Designing a minibinder against a Bacteroides Rpn family nuclease

The target is an Rpn family recombination-promoting nuclease/putative transposase from Bacteroides.

Target sequence: MAKFINPFTDVGFKKIFGQEVSKDLLIDFLNDLLVEEKSITDITFLDKEVLPEYMGDRGVIYDIYCTTENGEQFIVEMQNRQQVNFRERALYYLSHAVSRQGEKGADWRFNLKAVYGVFFMNFRLENMPHKLRTDIVLSDRDTHEQFSDKLRFIFIELPSFTKEEAECVTDFDRWIYVLKNMETLNR

Starting binder: MEKEEKIEELEEEEEEIAEKLAALILYYLQNFRNLSKEERKEIIEAIKELAEEIREIDEEIEEEEER

Here is the predicted structure of the unmutated complex.
Amino acid sequence: MAKFINPFTDVGFKKIFGQEVSKDLLIDFLNDLLVEEKSITDITFLDKEVLPEYMGDRGVIYDIYCTTENGEQFIVEMQNRQQVNFRERALYYLSHAVSRQGEKGADWRFNLKAVYGVFFMNFRLENMPHKLRTDIVLSDRDTHEQFSDKLRFIFIELPSFTKEEAECVTDFDRWIYVLKNMETLNR
Amino acid sequence: MEKEEKIEELEEEEEEIAEKLAALILYYLQNFRNLSKEERKEIIEAIKELAEEIREIDEEIEEEEER
Repeated sequence: MAKFINPFTDVGFKKIFGQEVSKDLLIDFLNDLLVEEKSITDITFLDKEVLPEYMGDRGVIYDIYCTTENGEQFIVEMQNRQQVNFRERALYYLSHAVSRQGEKGADWRFNLKAVYGVFFMNFRLENMPHKLRTDIVLSDRDTHEQFSDKLRFIFIELPSFTKEEAECVTDFDRWIYVLKNMETLNR
Repeated sequence: MEKEEKIEELEEEEEEIAEKLAALILYYLQNFRNLSKEERKEIIEAIKELAEEIREIDEEIEEEEER
């Protein structure tokens, strides 16, 4: 059978990031990812299977879905292959999480909590510069000023990471270095 | 019945290994500056071995589910 590089499956990824007993690892990762922006002390895993809420709604299933002590939400996904319309799927996943925050009751005034999507990819995005991290925000088309901090996509192209251990300068680099080493076995 | 019991046993084993893997990764990251080059290399190799064990268990689970 032909061998392909897929050494660390999304199942293994879910096991190390998605277990209550291992949540310190996910917290460490998110703090390294968002260094100087966030200081997360605890997370709570959410039900990653989101059933349809009304006729015509399409439910979603997240790999890892959690909230911080401040109510911010994180969706963390591992994608081993580029799917058709991957960018649109990412948009749908986060938009669904944003819209679900709408509360029953009259007291809610659209006080949205930020939703972060973190997508690990074992492929490169087509028609984009090849770089390790692509950080997407809503912005004005002309000025590029950020319109809202409530929707954030972070794409991590694992094939674009080529640093050796000695070249890793940040904790984020070291995180990706470890992750890549778990993926490098040939079968 | 045996199939379901076997899968449950494999999943329990996988969870134990994943717990060890997560702890080892965290140790590497938190102690990176205090570890020697040789210690870091040994830890990376141990991380790779645990990750391979998880993949092997995943394959066994898939084989059982297909039986």

None of these binders has been made or assayed; all structures and binding effects are predictions.

The starting binder serves as the parent sequence until a mutant surpasses it. The first mutant carries K48Q, E52Q and E53D on helix 2. K48 rests against target N181, E52 grazes target L185 and R187, and E53 has no lasting contact. The mutant is expected to bind about as well as the parent sequence, which is kept. Q48 hydrogen-bonds to target N181, including its backbone, while Q52 and D53 stay free. The new bonds may merely offset the lost packing.

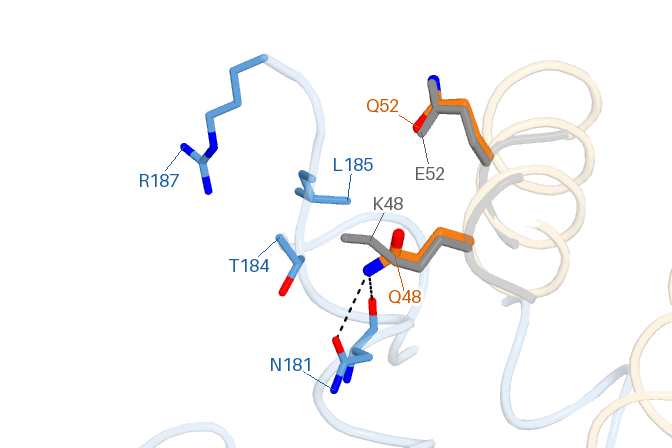
K48Q and E52Q near target N181 and L185, with old side chains gray, new ones orange and target residues blue. Dashes in these pictures mark polar contacts in a single prediction; a bond that most other predictions lack is treated as absent in the text.

E15S, A22T and F32Y lie on helix 1. E15 brushes target Q19, A22 sits against target L25, and F32 against target E165 and R174. Predicted affinity after these replacements is reduced. T22 hydrogen-bonds to target S22 and Y32 to the target's E165 backbone, but binder R55 loses its hydrogen bond to the target's M182 backbone. New polar bonds apparently need not compensate for a disturbed fit.

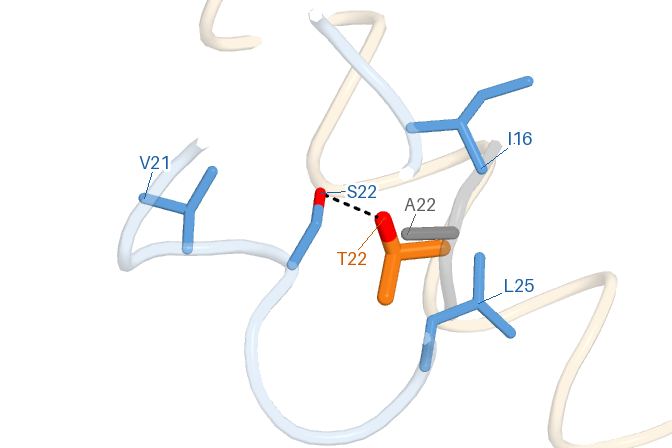
A22T with target I16, V21, S22 and L25.

Another mutant combines E19F, L21Y and R55M. E19 touches target V21, and L21 lies on target I16 and M182. R55 contacts target P7, F8 and L185 besides bonding to the M182 backbone. Predicted affinity goes down sharply. The binder shifts, Y21 meets target F8 and I16, and M55 retains only target P7. Methionine cannot donate arginine's hydrogen bond, and tyrosine may be too bulky at position 21.

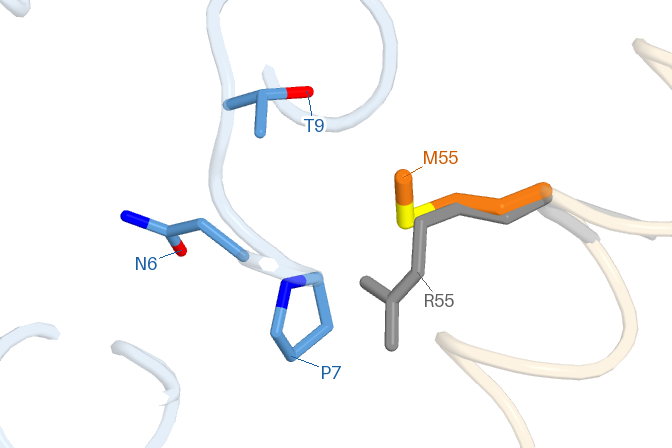
R55M near target N6, P7 and T9, with the old binder overlaid on the new pose.

E19D, A22V and E59K alter the residues touching target V21 and L25, plus one with no partner. The mutant's modelled affinity appears far lower than that of the parent sequence. D19 forms a salt bridge with target K15, and V22 meets target K15 and I16, but the binder moves and its L21, L26 and I47 each lose packing. Branched valine may not fit the space alanine occupies.

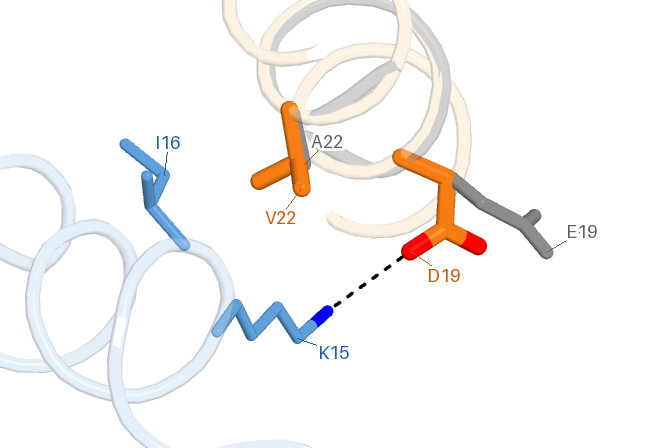
A22V and E19D near target K15 and I16, with the old binder overlaid on the new pose.

Next come L29M, Q30K and E62Q. L29 lies against target R174 and W175, Q30 just reaches target D28, and E62 is free. This mutant shows better predicted binding and becomes the parent sequence. M29 extends its packing to target D171, K30 forms a salt bridge with target D28, and Q62 remains free. A flexible hydrophobic chain and a positive charge plausibly suit this acid-bordered patch, though their contributions cannot be separated.

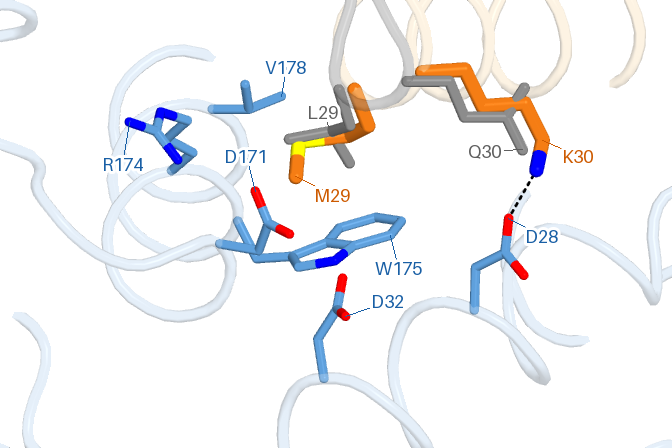
L29M and Q30K with target D28, D171, R174 and W175.

L26M, M29V and S36T follow. L26 contacts target D24, L25 and D28, M29 covers target D171, R174 and W175, and S36 is an unengaged loop residue. The mutant is predicted to bind less tightly than the parent sequence. M26 and V29 keep the same neighbors, so their contacts explain little. Binder K30, however, loses its salt bridge, a possible cause.

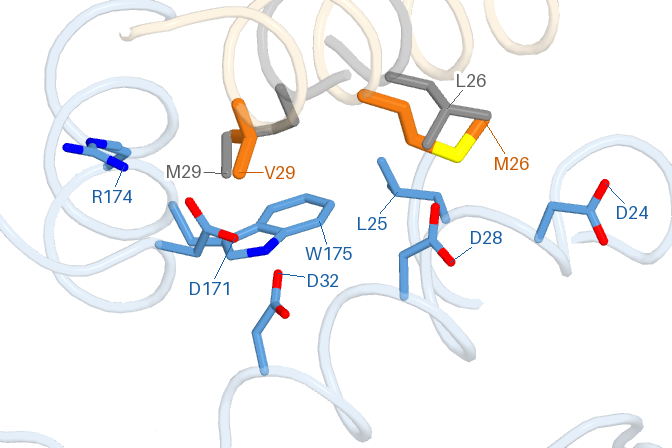
M29V and L26M with target L25, D28, R174 and W175.

With E15N, A18H and I47M, the original residues respectively skim target Q19, touch target K15, and lie on target V178 and M182. Computed affinity is greatly reduced. N15 makes no stable contact, H18 meets target K15 and I16, M47 keeps its partners, and binder D58 leaves target V11. The histidine ring may crowd a close approach, although these modest changes hardly explain so large a loss.

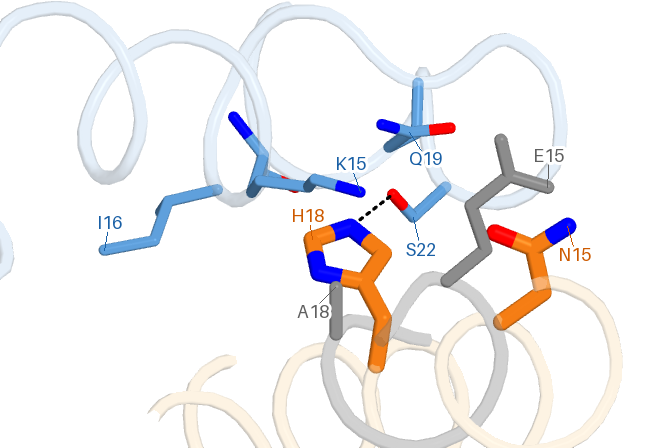
A18H and E15N near target K15, I16 and Q19.

A18R, I25G and K48E come together. A18 and K48 touch target K15 and N181, respectively, while I25 nestles among target L25, W175, V178 and M182. Predicted affinity falls. The binder adopts a different pose, with R18 at target F4 and L185 and E48 bonded to target Y177. Glycine at 25 removes a central hydrophobic side chain and favors helices poorly, which probably undermines the original arrangement.

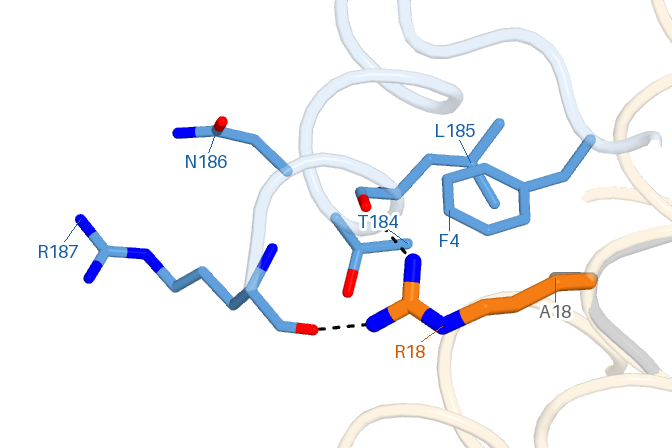
A18R near target F4 and L185, with the old binder overlaid on the new pose.

Consider E19D, R40P and R55F. E19 contacts target V21, R40 forms a salt bridge with target E165, and R55 touches target T9 and bonds to the M182 backbone. Affinity appears much lower in the prediction. D19 and P40 scarcely reach their partners, while F55 lies on target I5, P7 and T9. Both arginines' polar bonds are gone, and proline probably also strains helix 2.

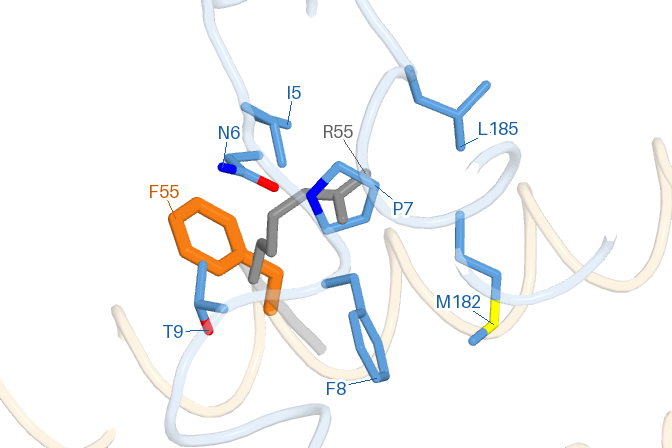
R55F with target I5, P7, T9 and M182.

A18Q, A51I and R55Q change the residue beside target K15 and the two that engage target M182. The mutant shows far poorer predicted binding. Q18 turns to target Q19, I51 stays on target M182, and Q55 only grazes target F4 and I5. The binder shifts, losing its L21 packing and K30 salt bridge. Enlarging the alanines may displace the helices, and glutamine seems too short to stand in for arginine.

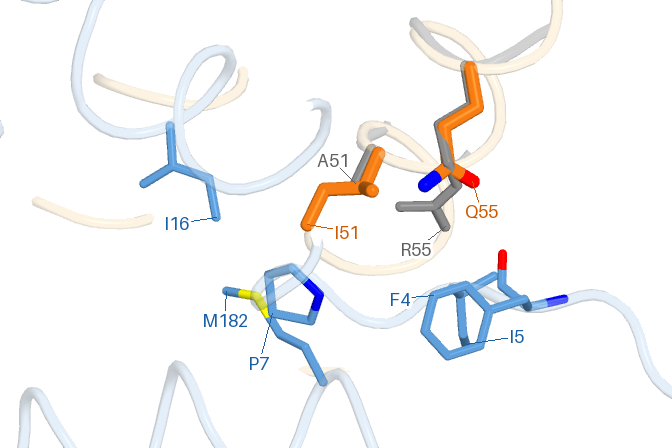
R55Q and A51I near target F4, I5 and M182, with the old binder overlaid on the new pose.

A22L, K30L and E59R affect an alanine that now lies against target I16, the lysine paired with target D28, and a free glutamate. The mutant is expected to bind much less tightly. No reliable bound arrangement emerges, so new contacts cannot be assigned. Crowding at 22 together with the missing positive charge at 30 is a plausible explanation.

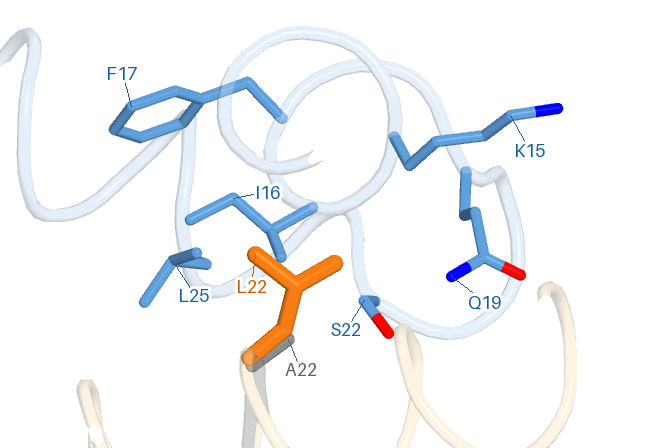
A22L near target I16, S22 and L25, with the mutant overlaid on the earlier design's pose.

E15D, E19D and F32D place aspartates along helix 1. E15 grazes target Q19, E19 touches target V21, and F32 covers target E165 and R174. Modelled affinity is reduced. Binder D15 and D32 form salt bridges with target K15 and R174, respectively, but packing on target V21 fades and that on E165 disappears. Lost surface coverage and aspartate's poor helix propensity may outweigh the charge pairs.

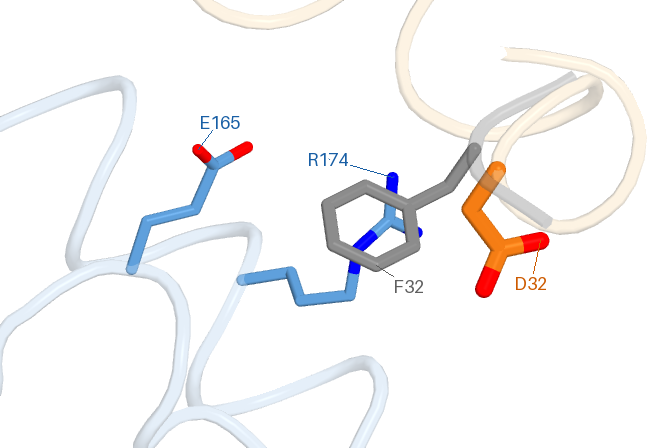
F32D with target E165 and R174.

Now take R33D, I44M and D58E. R33 pairs with target D171 but sits near the like charge of target R174. I44 contacts target Y177, and D58 target V11. Predicted affinity goes up, and this mutant becomes the parent sequence. D33 forms a salt bridge with target R174, M44 spreads over target Y177, V178 and N181, and E58 keeps its partner. Binder I47 loses target V178. Relieved repulsion and methionine's reach could both contribute.

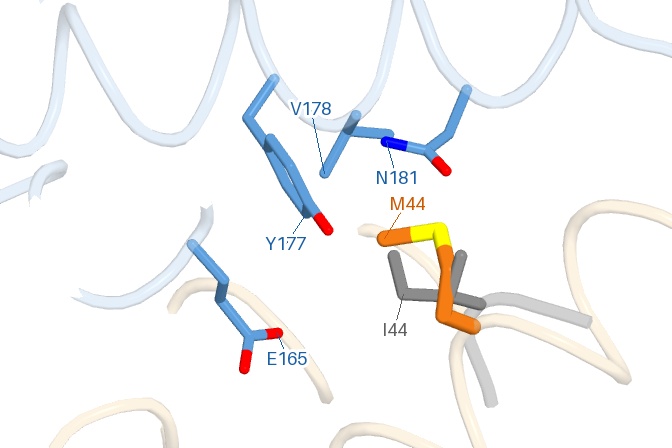
I44M with target Y177, V178 and N181.

Another mutant carries E14Q, A22L and R55Y. E14 forms a salt bridge with target K15, A22 lies on target L25, and R55 bonds to the target's M182 backbone. Its computed affinity appears lower than that of the parent sequence. Q14 loses the salt bridge, and Y55 trades the hydrogen bond for contact with target P7. L22 touches target V21, S22 and L25, while binder I25 and L26 lose packing, suggesting that leucine props the helix away.

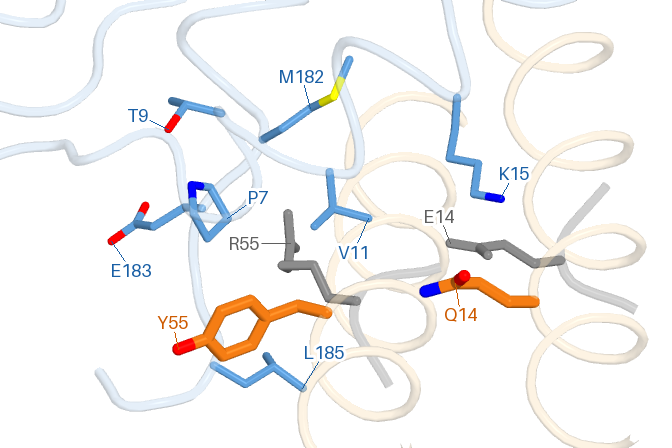
R55Y and E14Q near target P7, K15 and M182.

E14Q also appears with K48Q and E52Q. E14 pairs with target K15, K48 touches target N181, and E52 is free. The mutant shows essentially unchanged predicted binding, and the parent sequence stays. Q14 still lies on target K15, Q48 bonds to the target's N181 backbone, and Q52 brushes target L185. The salt bridge therefore seems dispensable here, making E14Q an unlikely cause of the preceding loss.

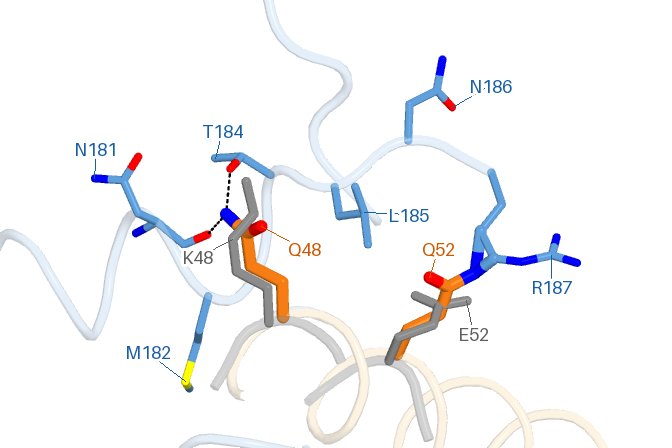
K48Q and E52Q near target N181, M182 and L185.

I25F, M29E and D33Q alter the isoleucine among target L25, W175, V178 and M182, the methionine on target D171, R174 and W175, and the aspartate paired with target R174. The mutant is predicted to bind less tightly. F25 additionally reaches target F17 and L179, but E29 leaves target W175 and sits near the target's acidic D28, D32 and D171. Q33 forms no salt bridge. Unfavorable electrostatics probably dominate, leaving phenylalanine's own effect unknown.

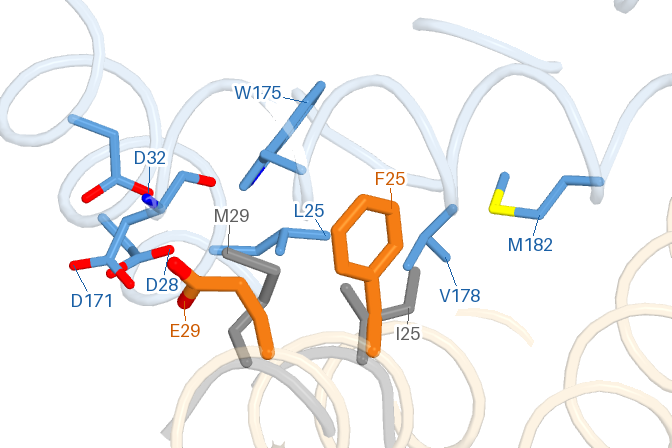
I25F and M29E with target D28, D32, D171, W175 and M182.

The best design carries L29M, Q30K, R33D, I44M, D58E and E62Q. It has a confidently modelled interface and is predicted to bind far better than the starting binder.

Final sequence: MEKEEKIEELEEEEEEIAEKLAALILYYMKNFDNLSKEERKEIMEAIKELAEEIREIEEEIQEEEER

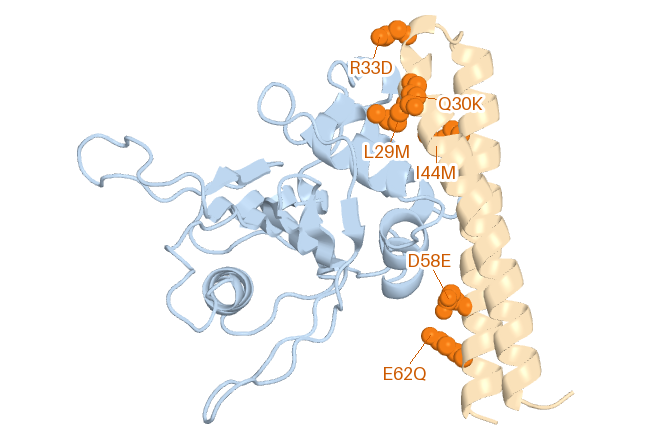
The final complex, with the target pale blue, the binder pale orange and side chains that differ from the start as orange spheres.

Because the replacements come in groups, preferences at single positions are inferences. The predictions favor a hydrophobic center, with binder L21, I25, L26, Y28 and I47 covering target I16, L25, W175, V178 and M182, flanked by F32 and methionines at 29 and 44. Around it they favor complementary charges: binder K30 for target D28, D33 for target R174, and R40 for target E165. They also favor R55, which bonds to the target's M182 backbone, and small side chains at 18, 22 and possibly 51. Binder positions 14, 48, 52 and 53 tolerate the polar replacements tried. The predictions argue against enlarging the close-set alanines, emptying position 25, putting proline at 40, or placing a negative charge at 29 among the target's aspartates.